# Nanobody design against a Rhodobacterales cyclic nucleotide-binding domain-containing protein

Target sequence: MQIFEDALVRDFAKGDVLFRQGDPVRSMFLISAGSVALERPLKDGGLLTLQVAGPGAALAEASLFAETYHCDAVARSDAYVAVLSRAKFVAALRQWPDASMSLVEMHAKAVQAQRAD

Starting nanobody, numbered sequentially like the target: QVQLQESGGGLVQAGGSLRLSCVASGRLYGFPLTVWFRQAPGKERKFVAAILGRRTRLAESVKGRFTISRDNAKNTVHLQMNSLKPEDTAVYYCHSEDLLLLQAYWGKGTQVTVSS

Computed backbone of the complex, before any changes:
């Protein structure tokens, strides 16, 4: 069975919102082209840009087991983005233990890189 | 590490046909989303076609002329381009996304030139 039959490249125009802080986590995202900003509104009406993600970057993978998104994601340019069901992604990881181990290894390397500054 | 290589580009007269291939080497988990983009000189990359499993999507400008397909045994995605027009002239890029590892790969591109 095709695990990601519902995943297609979707178009986002500059300024379009992929998700907002507080929304329930139902999807994860992989940027095929363009750029997306991860942002957090401040109390004074300002905006904190946490990250600008480009092609090849995954969004919301860190929220895989969270209930809600912790920031806004807004297209900084026209973007093509694969949209993945969280539920199907988790099911796929259980079906493919080798892929699950590879993902764990990737995250472990990322944590070590952050600790090394 | 996955590497993508495109082939099948070249020079063709308007009305002609070309068949592009994208071959993935290395391990891909799940069945990847594979997308063809094209880029004319001085322009942004534009979506042409996508395939995931049995599902395909074509840009409106190529519907009825292009077909995308996958040969799982050879780990290859094909873009069949018929009734080519000078406006189809571009570098064609293969883009593949491993939806389980959340990794994306680009090929180096193949030139397609359609003469009048």
């Amino acid at each position: 069975m095709q695990i990601f039959e519902d995943a297609l490249v979707r178009d986002f125009a500059k300024g379009d919102v992929l998700f907002r802080q507080g929304d329930p986590v139902r999807s994860m995202f992989l940027i095929s082209a363009g750029s997306v900003a991860l942002e957090r509104p401040l109390k004074d009406g300002g905006l904190l840009t946490l990250q600008v993600a480009g092609p090849g970057a995954a969004l919301a993978e860190a929220s895989l087991f969270a209930e809600t998104y912790h920031c806004d994601a807004v297209a900084r340019s026209d973007a093509y983005v694969a949209v993945l069901s969280r539920a199907k992604f988790v099911a796929a990881l259980r079906q493919w233990p080798d892929a699950s181990m590879s993902l764990v290894e990737m995250h472990a390397k990322a944590v070590q890189a952050q600790r090394a500054d | 590490q996955v590497q993508l290589q495109e082939s099948g580009g070249g020079l063709v007269q308007a009305g002609g046909s070309l068949r592009l291939s994208c071959v993935a080497s290395g391990r891909l988990y799940g069945f990847p989303l594979t997308v063809w983009f094209r880029q004319a000189p001085g322009k942004e990359r534009k979506f042409v076609a996508a395939i995931l499993g049995r599902r395909t999507r074509l840009a409106e400008s190529v519907k009825g002329r292009f077909t995308i397909s996958r040969d799982n045994a050879k780990n290859t995605v094909h873009l069949q381009m018929n009734s080519l027009k000078p406006e189809d002239t571009a570098v064609y890029y293969c883009h593949s996304e491993d939806l389980l590892l959340l990794q994306a790969y680009w090929g180096k591109g193949t030139q397609v030139t359609v003469s009048s």

Every structure and binding outcome described here was computed, not measured.

## 1. L52I+R57K+L101R

The first candidate changed binder L52 and R57 in CDR2 and L101 in CDR3. Their contacts were unknown, since the starting design could not be placed reliably on the target. Predicted recognition of the target was poorer. The variant had no dependable placement either, leaving no contacts to explain the result, and the start remained the working design.

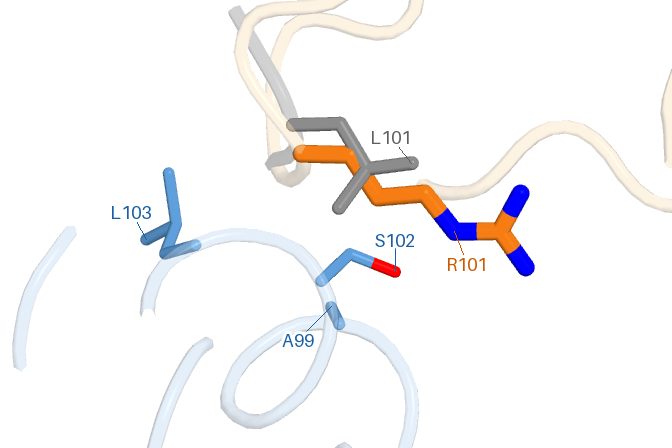
L101R near target A99, S102 and L103, with the old side chain in gray, the new one in orange and target residues in blue. These views use one predicted model apiece and draw its polar contacts as dashes; the text follows the consensus of the predictions, so the two can differ.

## 2. L33Y+R55Y+A104R

This candidate changed one residue in each CDR, none with known contacts. It was predicted to bind less tightly than the working design. Adding aromatic rings and enlarging A104 still gave no settled binding mode, and the changes were dropped.

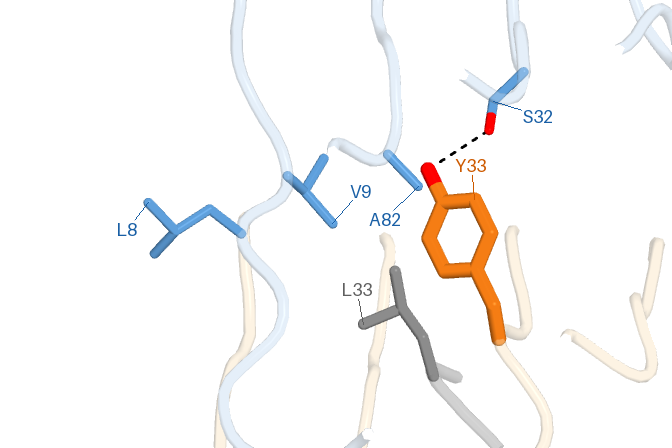
L33Y near target L8, V9, S32 and A82.

## 3. R27S+R54V+L102Y

Arginines in CDR1 and CDR2 were replaced, along with a CDR3 leucine, all without assigned contacts. Against the working design, the variant was expected to bind more weakly. Its position on the target stayed uncertain, so no structural reason could be given, and it was set aside.

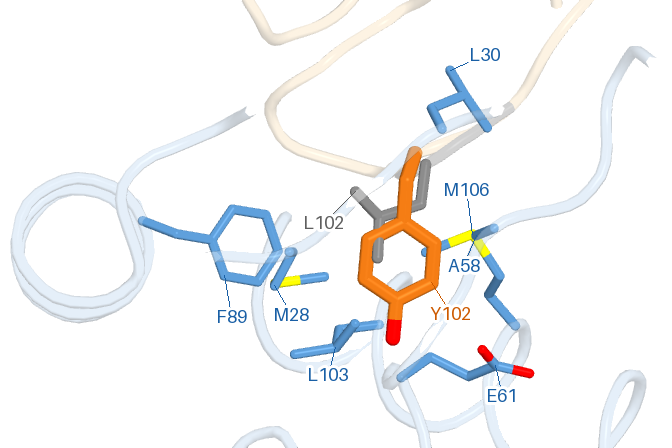
L102Y among target residues including M28, L30, F89 and M106.

## 4. L33Q+G53D+R55K

Binder L33 in CDR1 and G53 and R55 in CDR2 likewise had no known partners. The L33Q+G53D+R55K form was predicted to grip the target far more tightly, and became the working design.

A defined interface emerged. Q33 hydrogen-bonded to the backbone of target A7 and V9 and lay against L8 and V9. K55 rested on target E5 and formed a salt bridge with D6, while D53 only grazed target M1 and Q2. A glutamine amide can pair with exposed backbone as leucine cannot, which may have helped fix the orientation, though no change was tested alone.

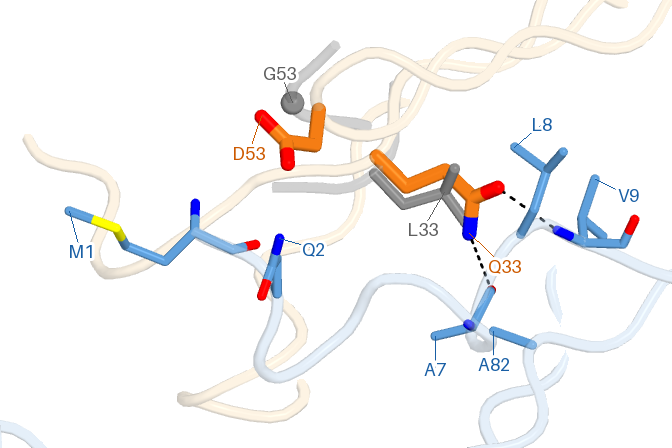
L33Q and G53D with target M1, Q2, A7, L8, V9 and A82.

## 5. Q33T+K55R+E97L

Binder Q33 held the target backbone at A7 and V9, and K55 paired with target D6. E97, in CDR3, touched target L30 and hydrogen-bonded to S32. Following these changes, the binder was expected to bind less tightly, and they were not kept.

T33 only brushed target A7 and L8, probably too short to make the backbone bonds. R55 bonded to the backbone of target E5 but lacked the D6 salt bridge, and L97 touched only target L30. Binder E44 also came near the like-charged target D78, which paired with binder K46. The lost polar contacts were a plausible cause.

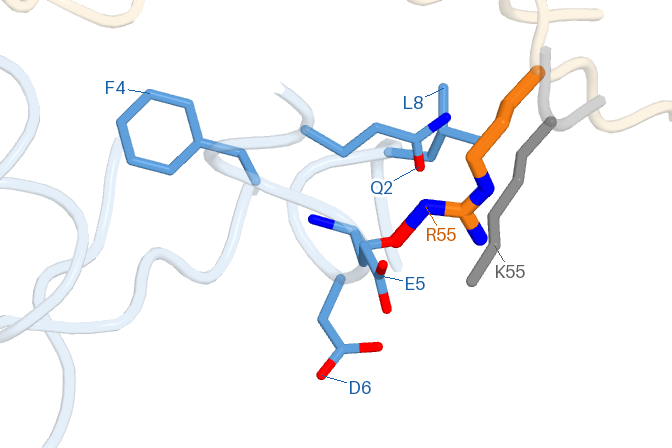
K55R with target Q2, F4, E5, D6 and L8.

## 6. E97G

This change removed the binder side chain that met target L30 and S32. The variant's predicted affinity was about the same, and the working design kept E97. G97 made only marginal contact with target L30, while framework K46 gained a salt bridge to target D78. The glutamate's hydrogen bond appeared dispensable, or its loss was offset.

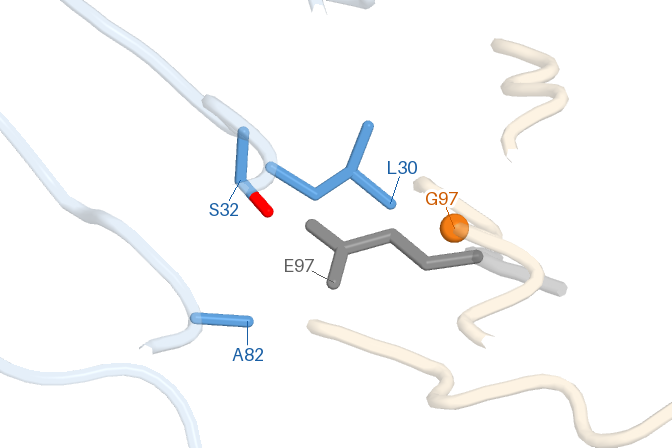
E97G with target L30, S32 and A82.

## 7. Y29M

Binder Y29, in CDR1, lay against target W96. In the Y29M variant, predicted recognition was better, and the change was carried forward. M29 had no persistent target contact. The bridge from binder K46 to target D78 appeared again, but it had also formed in candidates 5 and 6 without a gain, so the contacts did not readily explain the improvement.

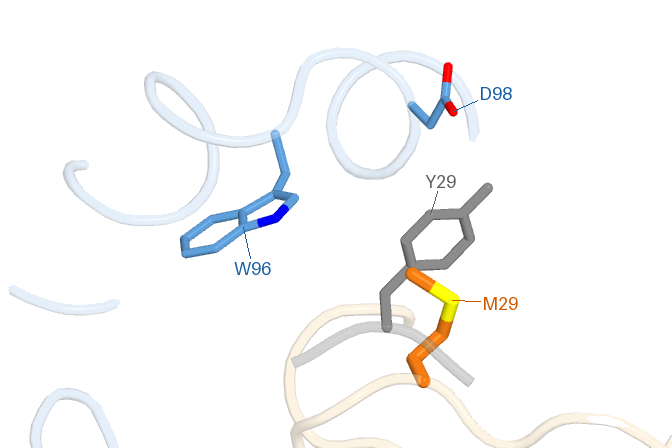
Y29M near target W96 and D98.

## 8. P32F+L101F+A104I

Binder P32, in CDR1, had no lasting target contact. In CDR3, L101 touched target A99 and A104 skimmed target G56. The variant was predicted to bind more tightly, and became the working design.

F101 spread across target D98, A99 and S102, and I104 reached target L30, S32 and G56. F32 made no lasting contact. Binder K55 and H95 gained hydrogen bonds to the backbone of target E5 and S32, respectively, while binder E97 left target L30. The larger hydrophobic CDR3 side chains probably buried more surface, although their separate contributions were unknown.

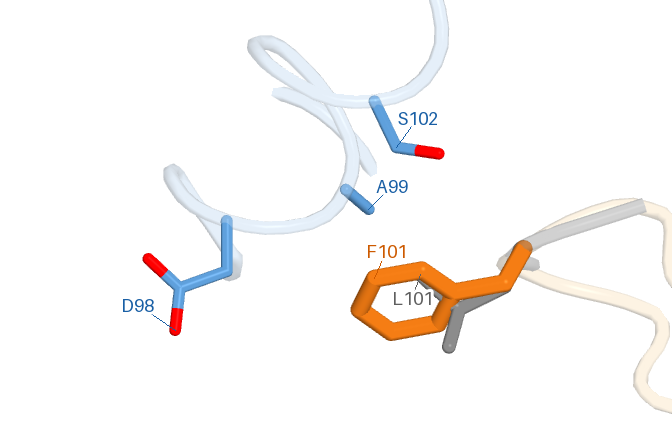
L101F with target D98, A99 and S102.

## 9. M29Y+L52G+E97L

Binder M29 had no stable partner, L52 lay on target A7 and L8, and E97 bonded to target S32. The variant and the working design were predicted to bind about equally, so the changes were not adopted.

The restored Y29 made no stable contact, G52 scarcely reached target L8, and L97 settled against target V9 and L30. Binder V35 and F47 lost target V9, while binder I104 gained target P55. Gains and losses may have cancelled.

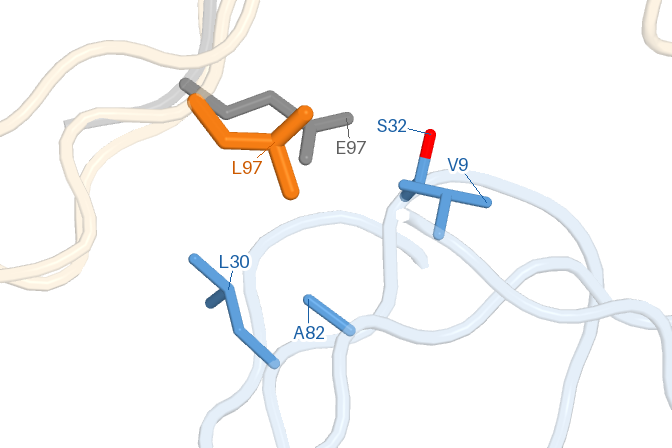
E97L with target V9, L30, S32 and A82.

## 10. K55M+H95Y+L100Y

Binder K55 engaged target E5, D6 and L8, and H95 in CDR3 bonded to the backbone of target S32. L100, also in CDR3, sat among target F4, A92, W96 and A99. This form was predicted to grip far less tightly and was discarded.

No reliable binding mode remained. Methionine could not form the salt bridge, and either tyrosine may have crowded its site, but these effects could not be separated.

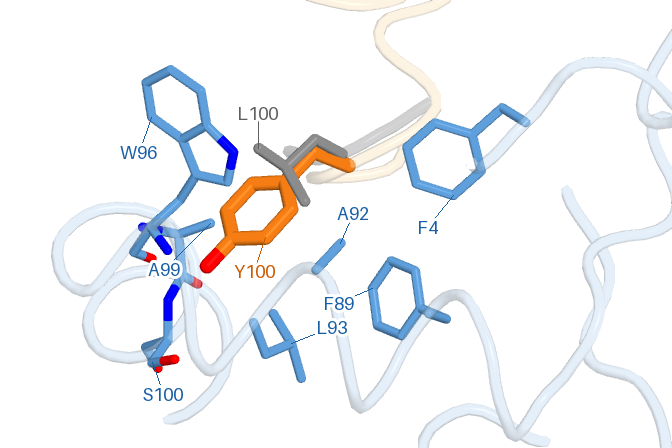
L100Y, with the variant overlaid on the earlier design's pose, near target F4, F89, A92, W96 and A99.

## 11. K55Y+R57D+L100Y

Binder K55 paired with target D6, and L100 occupied the hydrophobic patch around target F4 and W96. R57 bonded to the backbone of target V9 and formed a salt bridge with D11. Following these changes, far weaker binding was expected, and none was kept.

The variant could not be placed with confidence. Removing both positive charges and introducing an aspartate probably suited this acidic stretch of the target poorly.

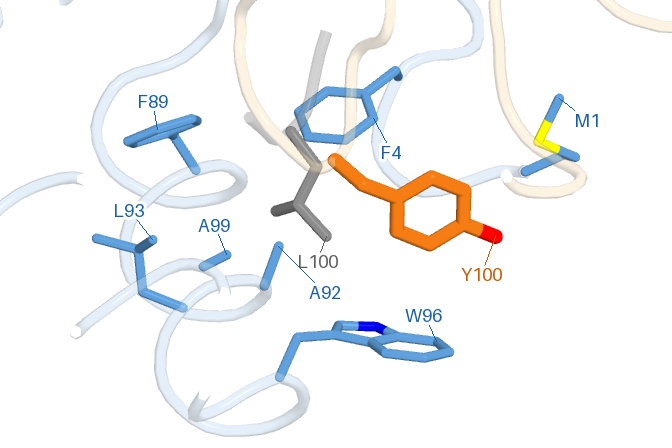
L100Y, with the variant overlaid on the earlier design's pose, near target M1, F4, A92, L93 and W96.

## 12. A50L+R57I+F101Y

Binder A50, in CDR2, lightly touched target L8 and V9. R57 held target V9 and D11, and F101 covered target D98, A99 and S102. Predicted affinity decreased sharply, and the working design stood.

L50 met target V9, and Y101 kept the phenylalanine's contacts while bonding to the backbone of target A99. I57 touched target L8 but made none of the arginine's polar contacts, and binder Q33 lost its backbone bonds. Binder E44 again approached target D78. Disruption along target A7 to D11 probably outweighed the additions.

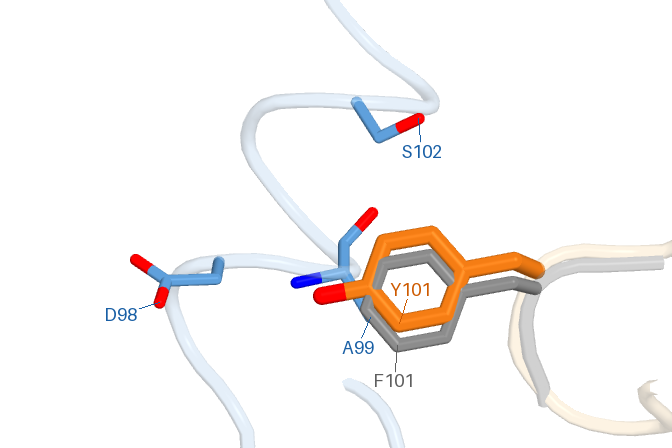
F101Y with target D98, A99 and S102.

## 13. E97L

Binder E97, which touched and hydrogen-bonded to target S32, was changed alone. Predicted recognition was essentially intact, and E97 stayed. L97 lay against target V9, L30 and S32, while binder V35 and F47 lost target V9 and binder F37 lost target S32. Together with E97G, this suggested a tolerant position where extra hydrophobic contact brought no net benefit.

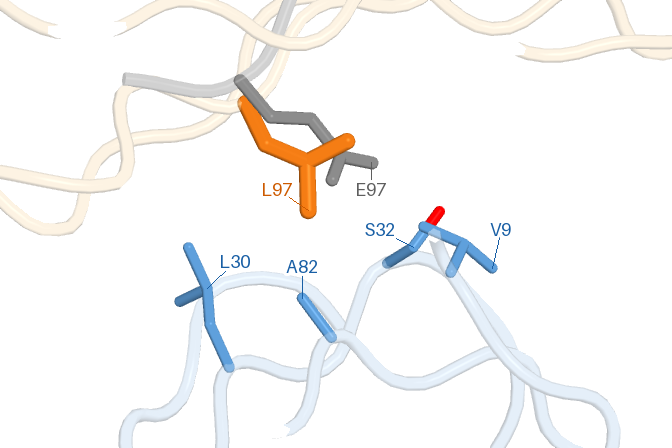
E97L beside target V9, L30, S32 and A82.

## 14. D98E

Binder D98, in CDR3, had only a glancing contact with target L30. The variant was predicted to bind about as tightly as the working design and was not adopted. E98 made no consistent contact, though binder L100 gained target F89. Lengthening a peripheral side chain while keeping its charge apparently mattered little.

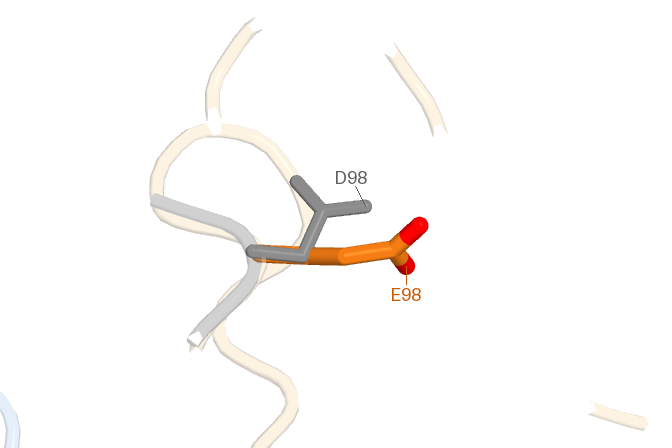
D98E, with no target residue close enough to be drawn.

## 15. F31V+R57N+L100Y

Binder F31, in CDR1, lay against target M1, F4 and W96, sharing F4 and W96 with binder L100. R57 held target V9 and D11. Compared with the working design, the variant was predicted to bind far more weakly, and it was dropped.

V31 lost contact, and N57 only grazed target L8 and V9. Y100 fitted among target F4, A92, L93 and A99 and hydrogen-bonded to S100. Since the tyrosine could be accommodated, the losses at binder positions 31 and 57 seemed the likelier causes.

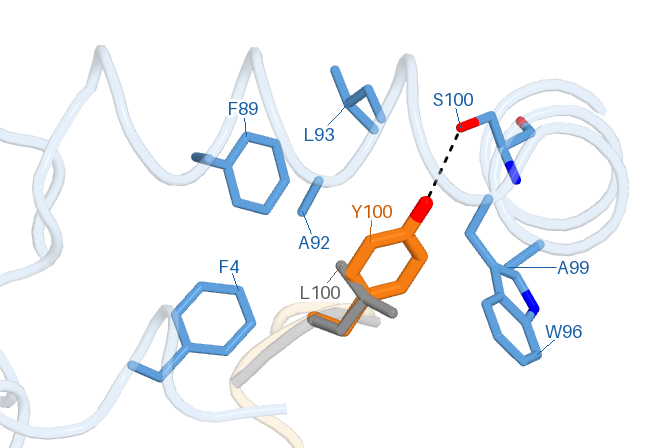
L100Y among target residues including F4, A92, L93, A99 and S100.

## 16. I51R

Binder I51, in CDR2, sat at the margin of target L8. The I51R form was predicted to grip about as tightly, and I51 was retained. R51 had the same faint contact and found no acidic partner, suggesting that added positive charge needed a suitable position to help.

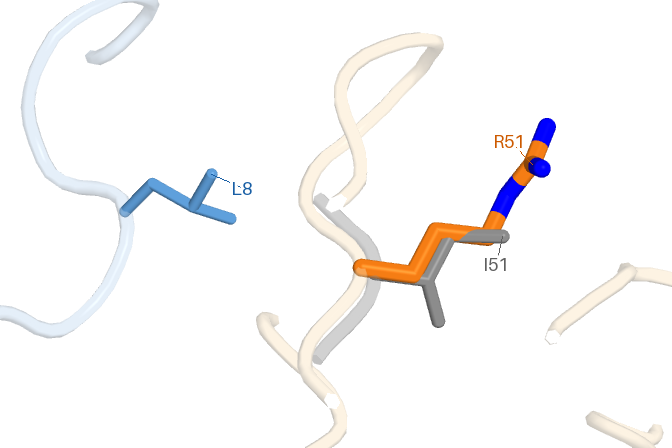
I51R near target L8.

## 17. R57F

This change replaced only binder R57, the partner of target D11 and the V9 backbone. Following R57F, the binder was expected to bind far less tightly, and the arginine stayed.

F57 merely brushed target L8. Binder Q33 also lost its bond to target A7, and binder H95 its bond to target S32. The arginine therefore appeared to support the wider interface, consistent with the large losses in the candidates carrying aspartate, isoleucine or asparagine here.

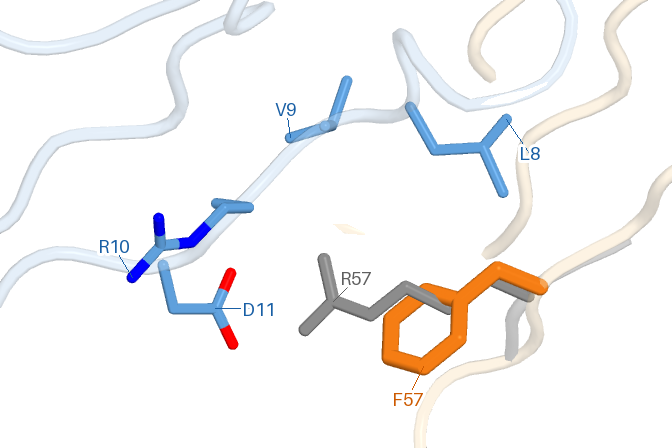
R57F with target L8, V9, R10 and D11.

## The final design and what the target favors

The best design was candidate 8, carrying Y29M+P32F+L33Q+G53D+R55K+L101F+A104I. It was predicted to bind far better than the start, with a confidently modelled interface.

Final sequence: QVQLQESGGGLVQAGGSLRLSCVASGRLMGFFQTVWFRQAPGKERKFVAAILDRKTRLAESVKGRFTISRDNAKNTVHLQMNSLKPEDTAVYYCHSEDLLFLQIYWGKGTQVTVSS

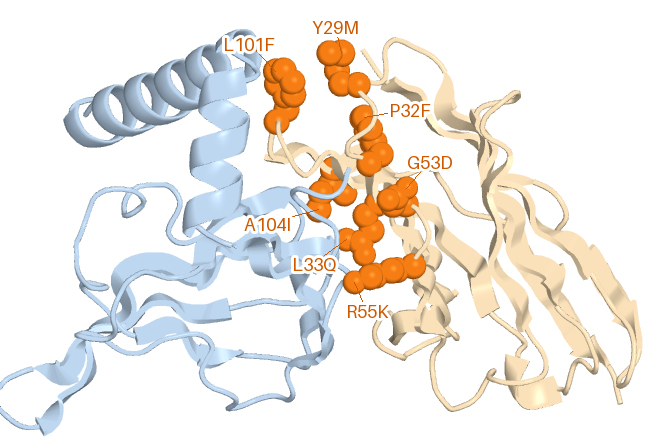
The final complex, with the target in pale blue, the binder in pale orange and side chains that differ from the start as orange spheres.

The predictions favored polar partners along target E5 to D11. Binder R57 had the clearest support, pairing with target D11 and the V9 backbone. Q33 bonded to the backbone of target A7 and V9, and K55 paired with target D6, though both were changed only in combinations.

Elsewhere, the predictions favored substantial hydrophobic side chains. Binder F31, L99 and L100 gathered around target F4, with F31 and L100 also meeting W96. Binder F101 covered target D98, A99 and S102, binder L102 met target M28 and F89, and binder I104 lay across target L30, S32 and G56. Framework F37 and F47 rested on target Y80.

Binder positions 51, 97 and 98 tolerated the changes tried without a predicted gain. The predictions argued most strongly against replacing R57. With less certainty, they also disfavored shortening Q33, shrinking F31 and removing the positive charge at binder position 55.